Designing a nanobody against an ABM domain-containing protein

The target was an ABM domain-containing protein from Actinomycetes: MPYAVIARYRVAPEDTAVVRAALEKMRTHTLREPGNLLYILHTDPADPAIFTIYEQYADESGFEAHKNTPHFAEHILGTIFPRLTERVVSFGSVLD

The starting nanobody, numbered sequentially along the chain, was: QVQLVETGGGLVQAGGSLRLSCATSGFTISGNPGGWYRQAPGKERELVASITNEGKENYADSVKGRFTISRDNAKNTISLEMNSLKPDDTAVYYCNIDRGGPEDKINWGQGTQVTVSS

All structures and binding changes came from a structure prediction model and its scoring of the interface, not from experiments.

The first design made the swap E54R in the binder's CDR2 and was expected to hurt binding. Both residues rested against target N68, and arginine added a backbone hydrogen bond to it, so the contacts did not explain the setback.

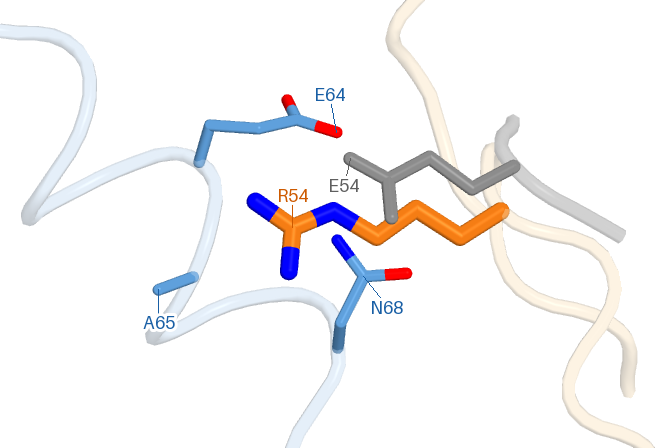
E54R near target E64, A65 and N68, with the old side chain gray, the new one orange and target residues blue. These views use one predicted model apiece and draw its polar contacts as dashes; the description keeps to bonds found in a majority of the models.

Combining N58M in CDR2 with N96W, R99Y and G101F in CDR3 was predicted to impair binding greatly. Tryptophan reached beyond target F81 to L77 and R87, but binder Y37 lost its packing against F81. The backbone bond from binder G101 to target V89 also disappeared. The added bulk may have crowded the loop.

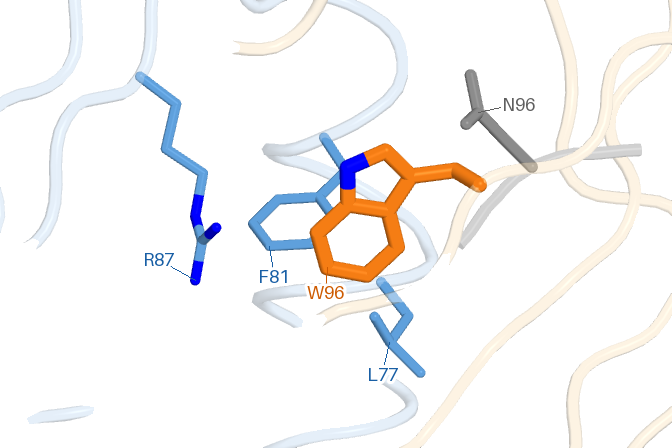
N96W with target L77, F81 and R87.

P33V in CDR1, with E54H, E103Y and D104Y, was far inferior by the score. The tyrosines turned glancing contacts into packing against target V88 and R87. However, binder positions 31 and 33 let go of target K67, and histidine only grazed target N68. Those losses perhaps outweighed the gains.

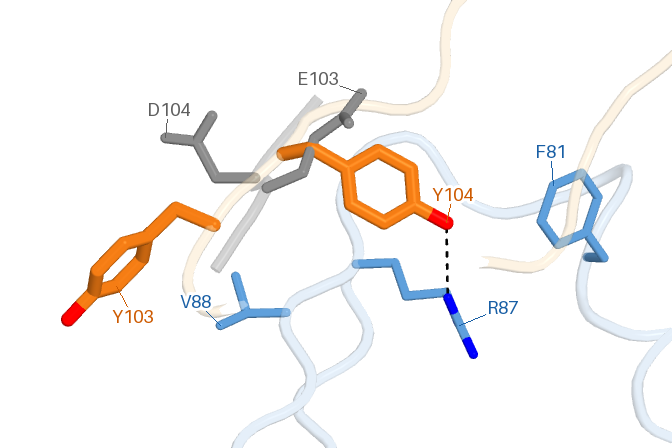
D104Y and E103Y with target F81, R87 and V88.

Together, P33L, E54R, G100E and I106Q were expected to hurt. Where glycine had made little contact, glutamate formed salt bridges with target K67 and R87. But glutamine gave up isoleucine's hydrophobic packing against target F81 and L84, and leucine lost proline's contact with target L77, possibly cancelling any benefit.

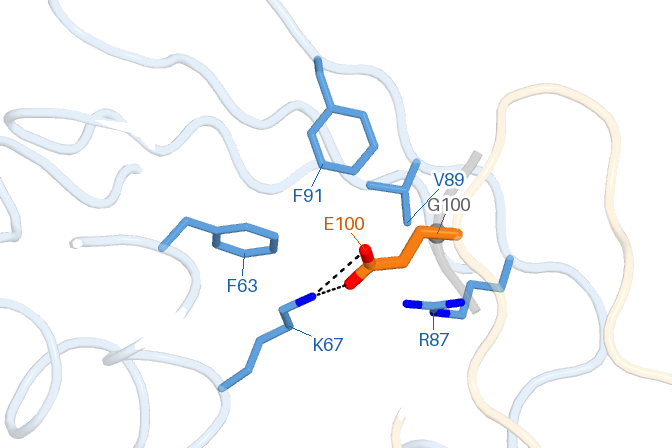
G100E among target F63, K67, R87, V89 and F91.

S50K, D98A and D104Y were predicted to impair binding severely. Binder D98 had touched target L77 and F81 and paired with R87, while binder S50 had skimmed target A73 and L77. The model could not place this nanobody reliably, leaving no new contacts to interpret.

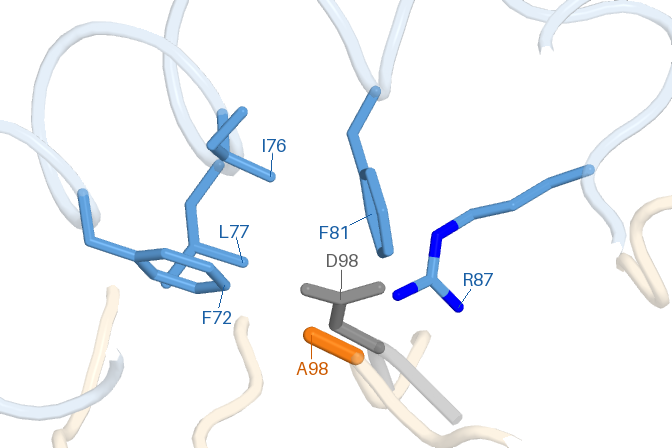
D98A with target F72, I76, L77, F81 and R87.

A design with E54R, I97V, G101S and D104E was inferior by the score, so the start remained the best design so far. Binder E104 gained a backbone bond to target R87, but position 101 lost its bond to target V89, and binder Y37 slipped off target F81.

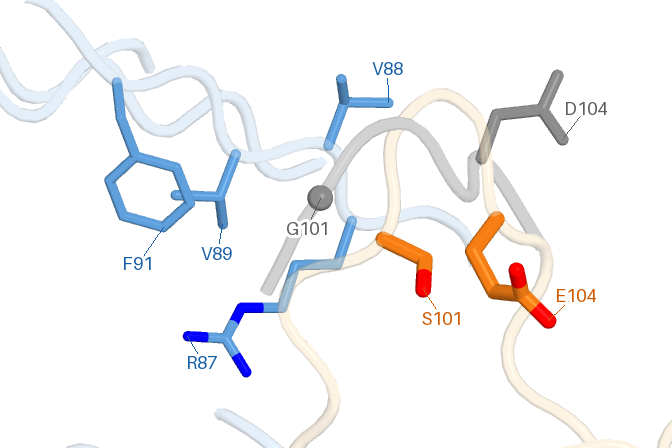
D104E and G101S beside target R87, V88, V89 and F91.

D98F alone, in CDR3, was predicted to improve binding and was carried forward. Phenylalanine gave up the salt bridge to target R87 but packed against that residue, kept target L77 and F81, and reached F72 and I76. Filling this largely hydrophobic patch was apparently worth more than the charge pair, perhaps because burying aspartate means stripping away its water.

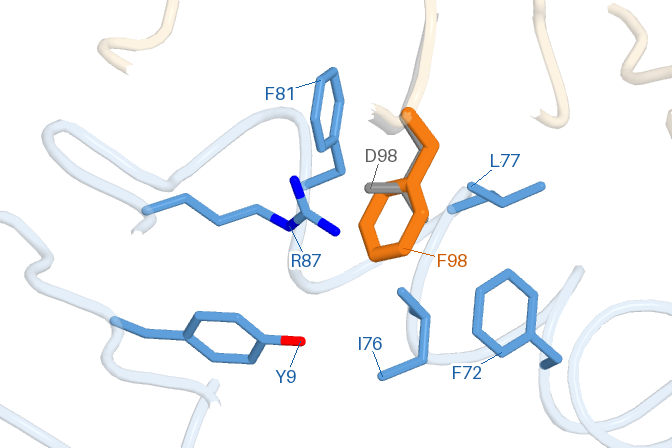
D98F among target Y9, F72, I76, L77, F81 and R87.

On that background, T52D, R99I, G100S and E103S were expected to hurt. Binder S100 gained contact with target F91, and position 99 kept its backbone bond to target R87. Aspartate lost threonine's hydrogen bond to target N68, a plausible cause that was not tested alone.

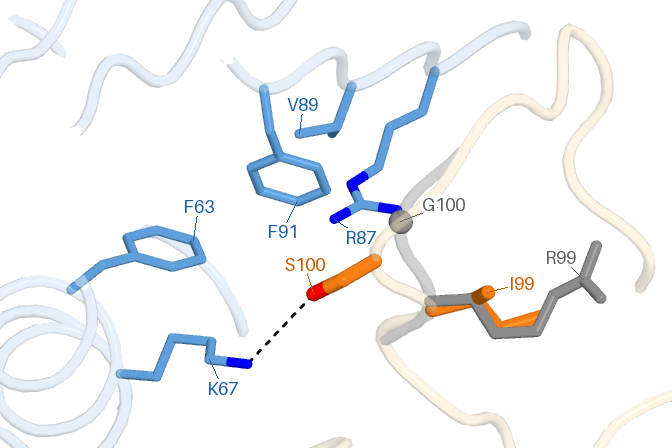
G100S and R99I with target F63, K67, R87, V89 and F91.

G31I, I97W and F98S gave a design far inferior by the score. Binder positions 31 and 97 kept their contacts, whereas serine replaced phenylalanine's broad packing with a hydrogen bond to target R87. Vacating the hydrophobic patch was the likeliest cost.

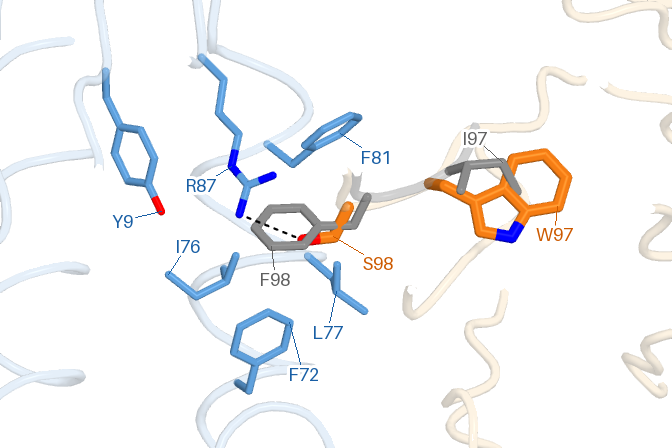
F98S and I97W with target Y9, F72, I76, L77, F81 and R87.

F98L left predicted binding about unchanged, and F98 stayed. Leucine missed target I76 but still met F72, L77, F81 and R87. This suggested that the site needed hydrophobic bulk more than an aromatic ring.

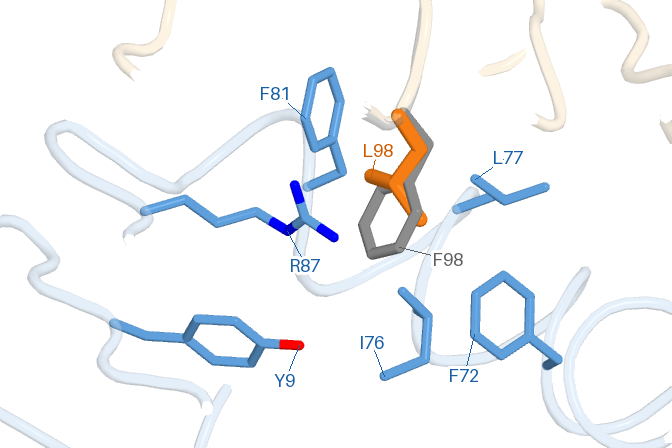
F98L among target Y9, F72, I76, L77, F81 and R87.

G31Q, S50Y, N58Y and P102Y were expected to hurt badly. The tyrosines added packing against target L77, P70, V89 and S90, yet binder positions 31 and 33 lost hold of target K67. The large rings may have made their contacts at the expense of CDR1's fit.

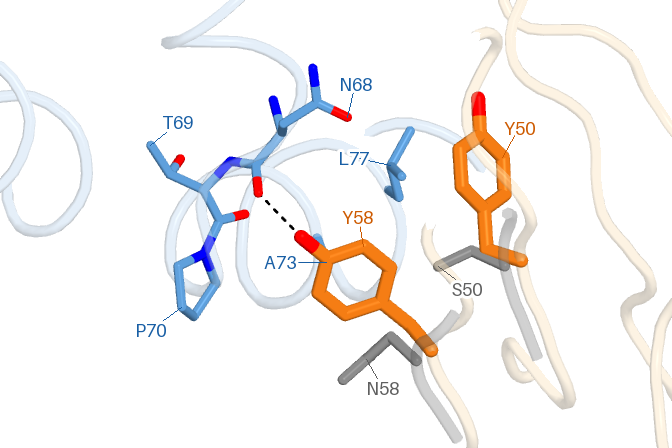
N58Y and S50Y near target N68, T69, P70, A73 and L77.

T52S, E54R and G100D were superior by the score and joined F98 in the best design so far. Unlike glycine, aspartate formed salt bridges with target K67 and R87 and lay against F63, V89 and F91. Serine preserved threonine's hydrogen bond to target N68, while arginine lost glutamate's. Since E54R alone had been unfavorable, the acid between two positive charges seemed the likeliest contributor. It was not isolated, though, and G100E had made the same bridges in an inferior combination.

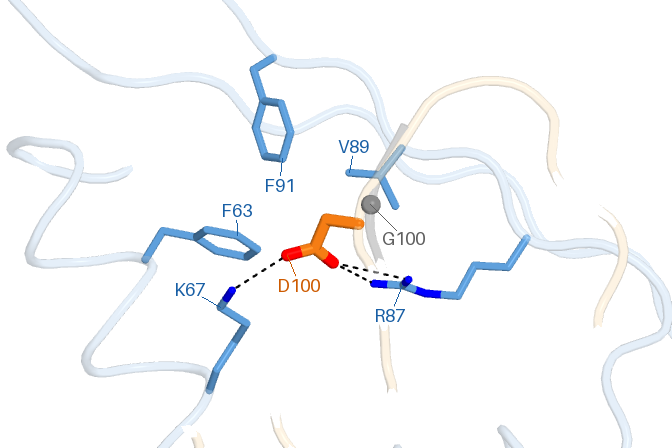
G100D among target F63, K67, R87, V89 and F91.

Next, S50G, N53A, D104L and I106P were predicted to impair binding. Alanine removed asparagine's hydrogen bonds to target E64, leucine lost the backbone pairing with target R87, and proline no longer reached target F81. Binder D100 also lost its bridge to target R87 and came near the like-charged target E64, so the damage was probably shared.

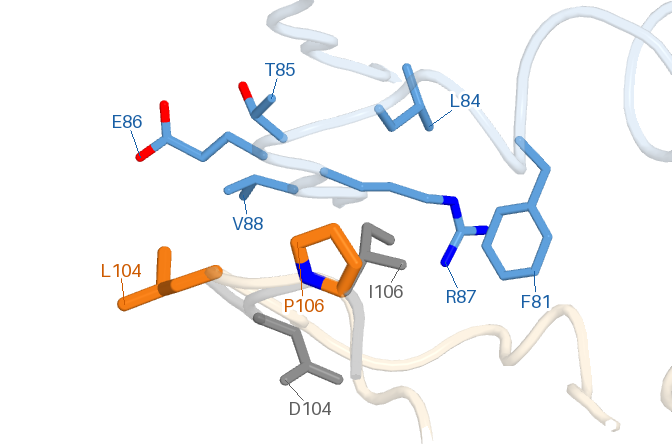
I106P and D104L with target F81, L84, T85, E86, R87 and V88.

N53S alone was about level by the score and was not kept. Serine dropped the bond to the backbone of target E64 but still hydrogen-bonded to that residue and added N68, apparently an even trade.

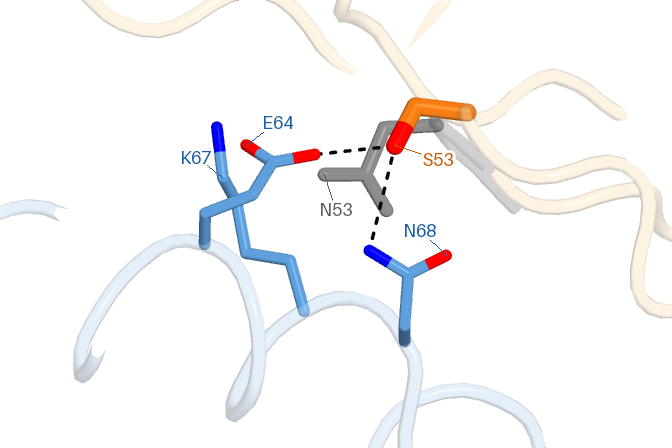
N53S near target E64, K67 and N68.

K56I, in CDR2, was expected to make little difference and was set aside. Lysine had leaned on target N68, which isoleucine only brushed, while binder N53 gained a hydrogen bond there.

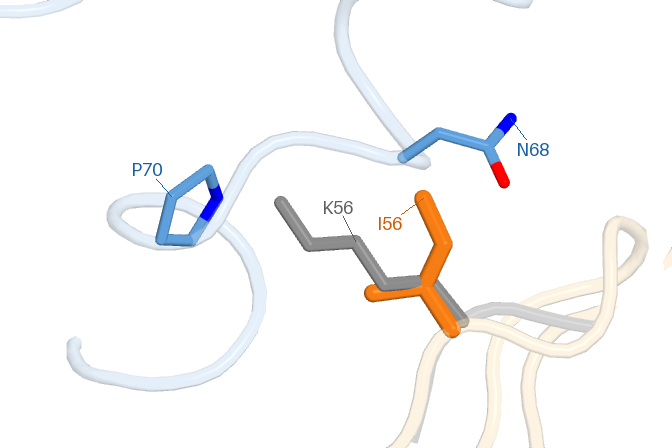
K56I beside target N68 and P70.

G34V, N53S, K56I and D104G together were expected to help, and all were carried forward. Binder S53 bonded to target N68 instead of E64, I56 kept the packing against N68, and G104 retained the backbone pairing with target R87. Binder position 34 made no lasting target contact before or after. As the CDR2 swaps had been neutral singly, valine or glycine may have helped shape the loops, but the contacts did not settle this.

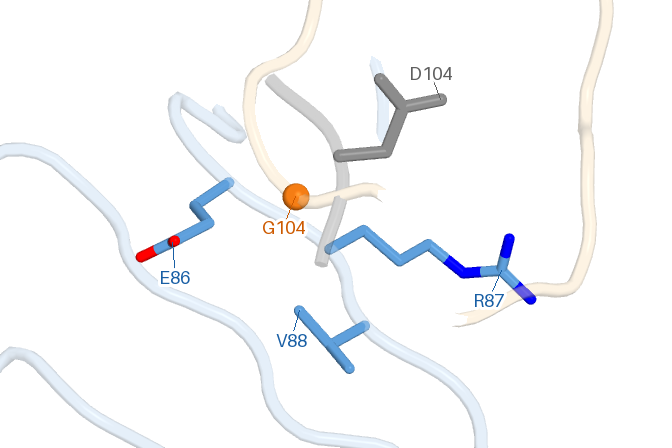
D104G beside target E86, R87 and V88.

N96M, in CDR3, was predicted to leave binding much the same and was not adopted. Methionine sat against target F81 just as asparagine had, so its greater hydrophobicity bought no new contact.

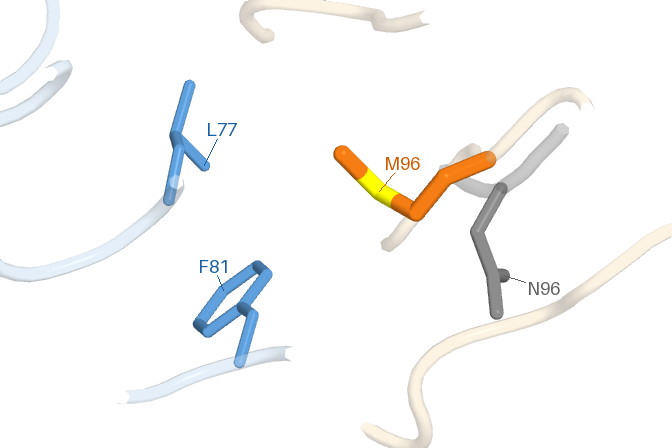
N96M with target L77 and F81.

S50Q, S53N, G101S and G104R were inferior by the score. Glutamine gained packing against target L77 as binder P33 lost it. Arginine lost the backbone pairing with target R87, perhaps through charge repulsion. Binder S101 kept its bond to target V89 this time, showing that the bond did not strictly require glycine.

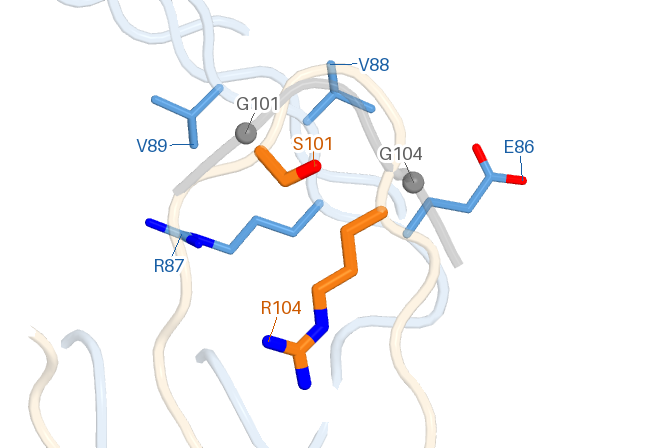
G104R and G101S near target E86, R87, V88 and V89.

The best design overall carried G34V, T52S, N53S, E54R, K56I, D98F, G100D and D104G. It was far superior to the start by the score, with a confidently predicted interface. Its sequence was: QVQLVETGGGLVQAGGSLRLSCATSGFTISGNPVGWYRQAPGKERELVASISSRGIENYADSVKGRFTISRDNAKNTISLEMNSLKPDDTAVYYCNIFRDGPEGKINWGQGTQVTVSS

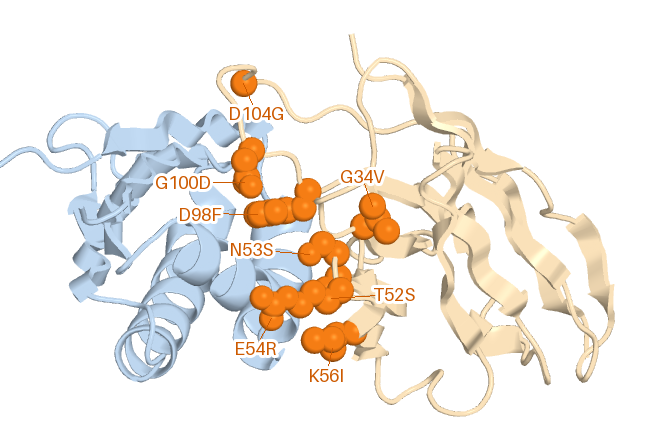
The final complex, with the target pale blue, the binder pale orange and side chains that differ from the start as orange spheres.

The predictions most clearly favored a large hydrophobic side chain, phenylalanine or leucine, at binder position 98, facing target F72, L77 and F81. Around it, binder P33, Y37, L47, I106 and W108 covered target L77 or F81, and binder E44 paired with target R83. On evidence from combined swaps, the predictions also favored aspartate at binder position 100 between target K67 and R87, small hydrogen-bonding residues at binder positions 52 and 53 beside target N68, and glycines at binder positions 101 and 104, whose backbones paired with the target strand at V89 and R87.

The predictions argued against a small or polar residue at binder position 98 and against adding several aromatic side chains at once. Every design that replaced binder P33, S50, G101 or I106 also fared worse, though always alongside other swaps, so those residues were best left alone.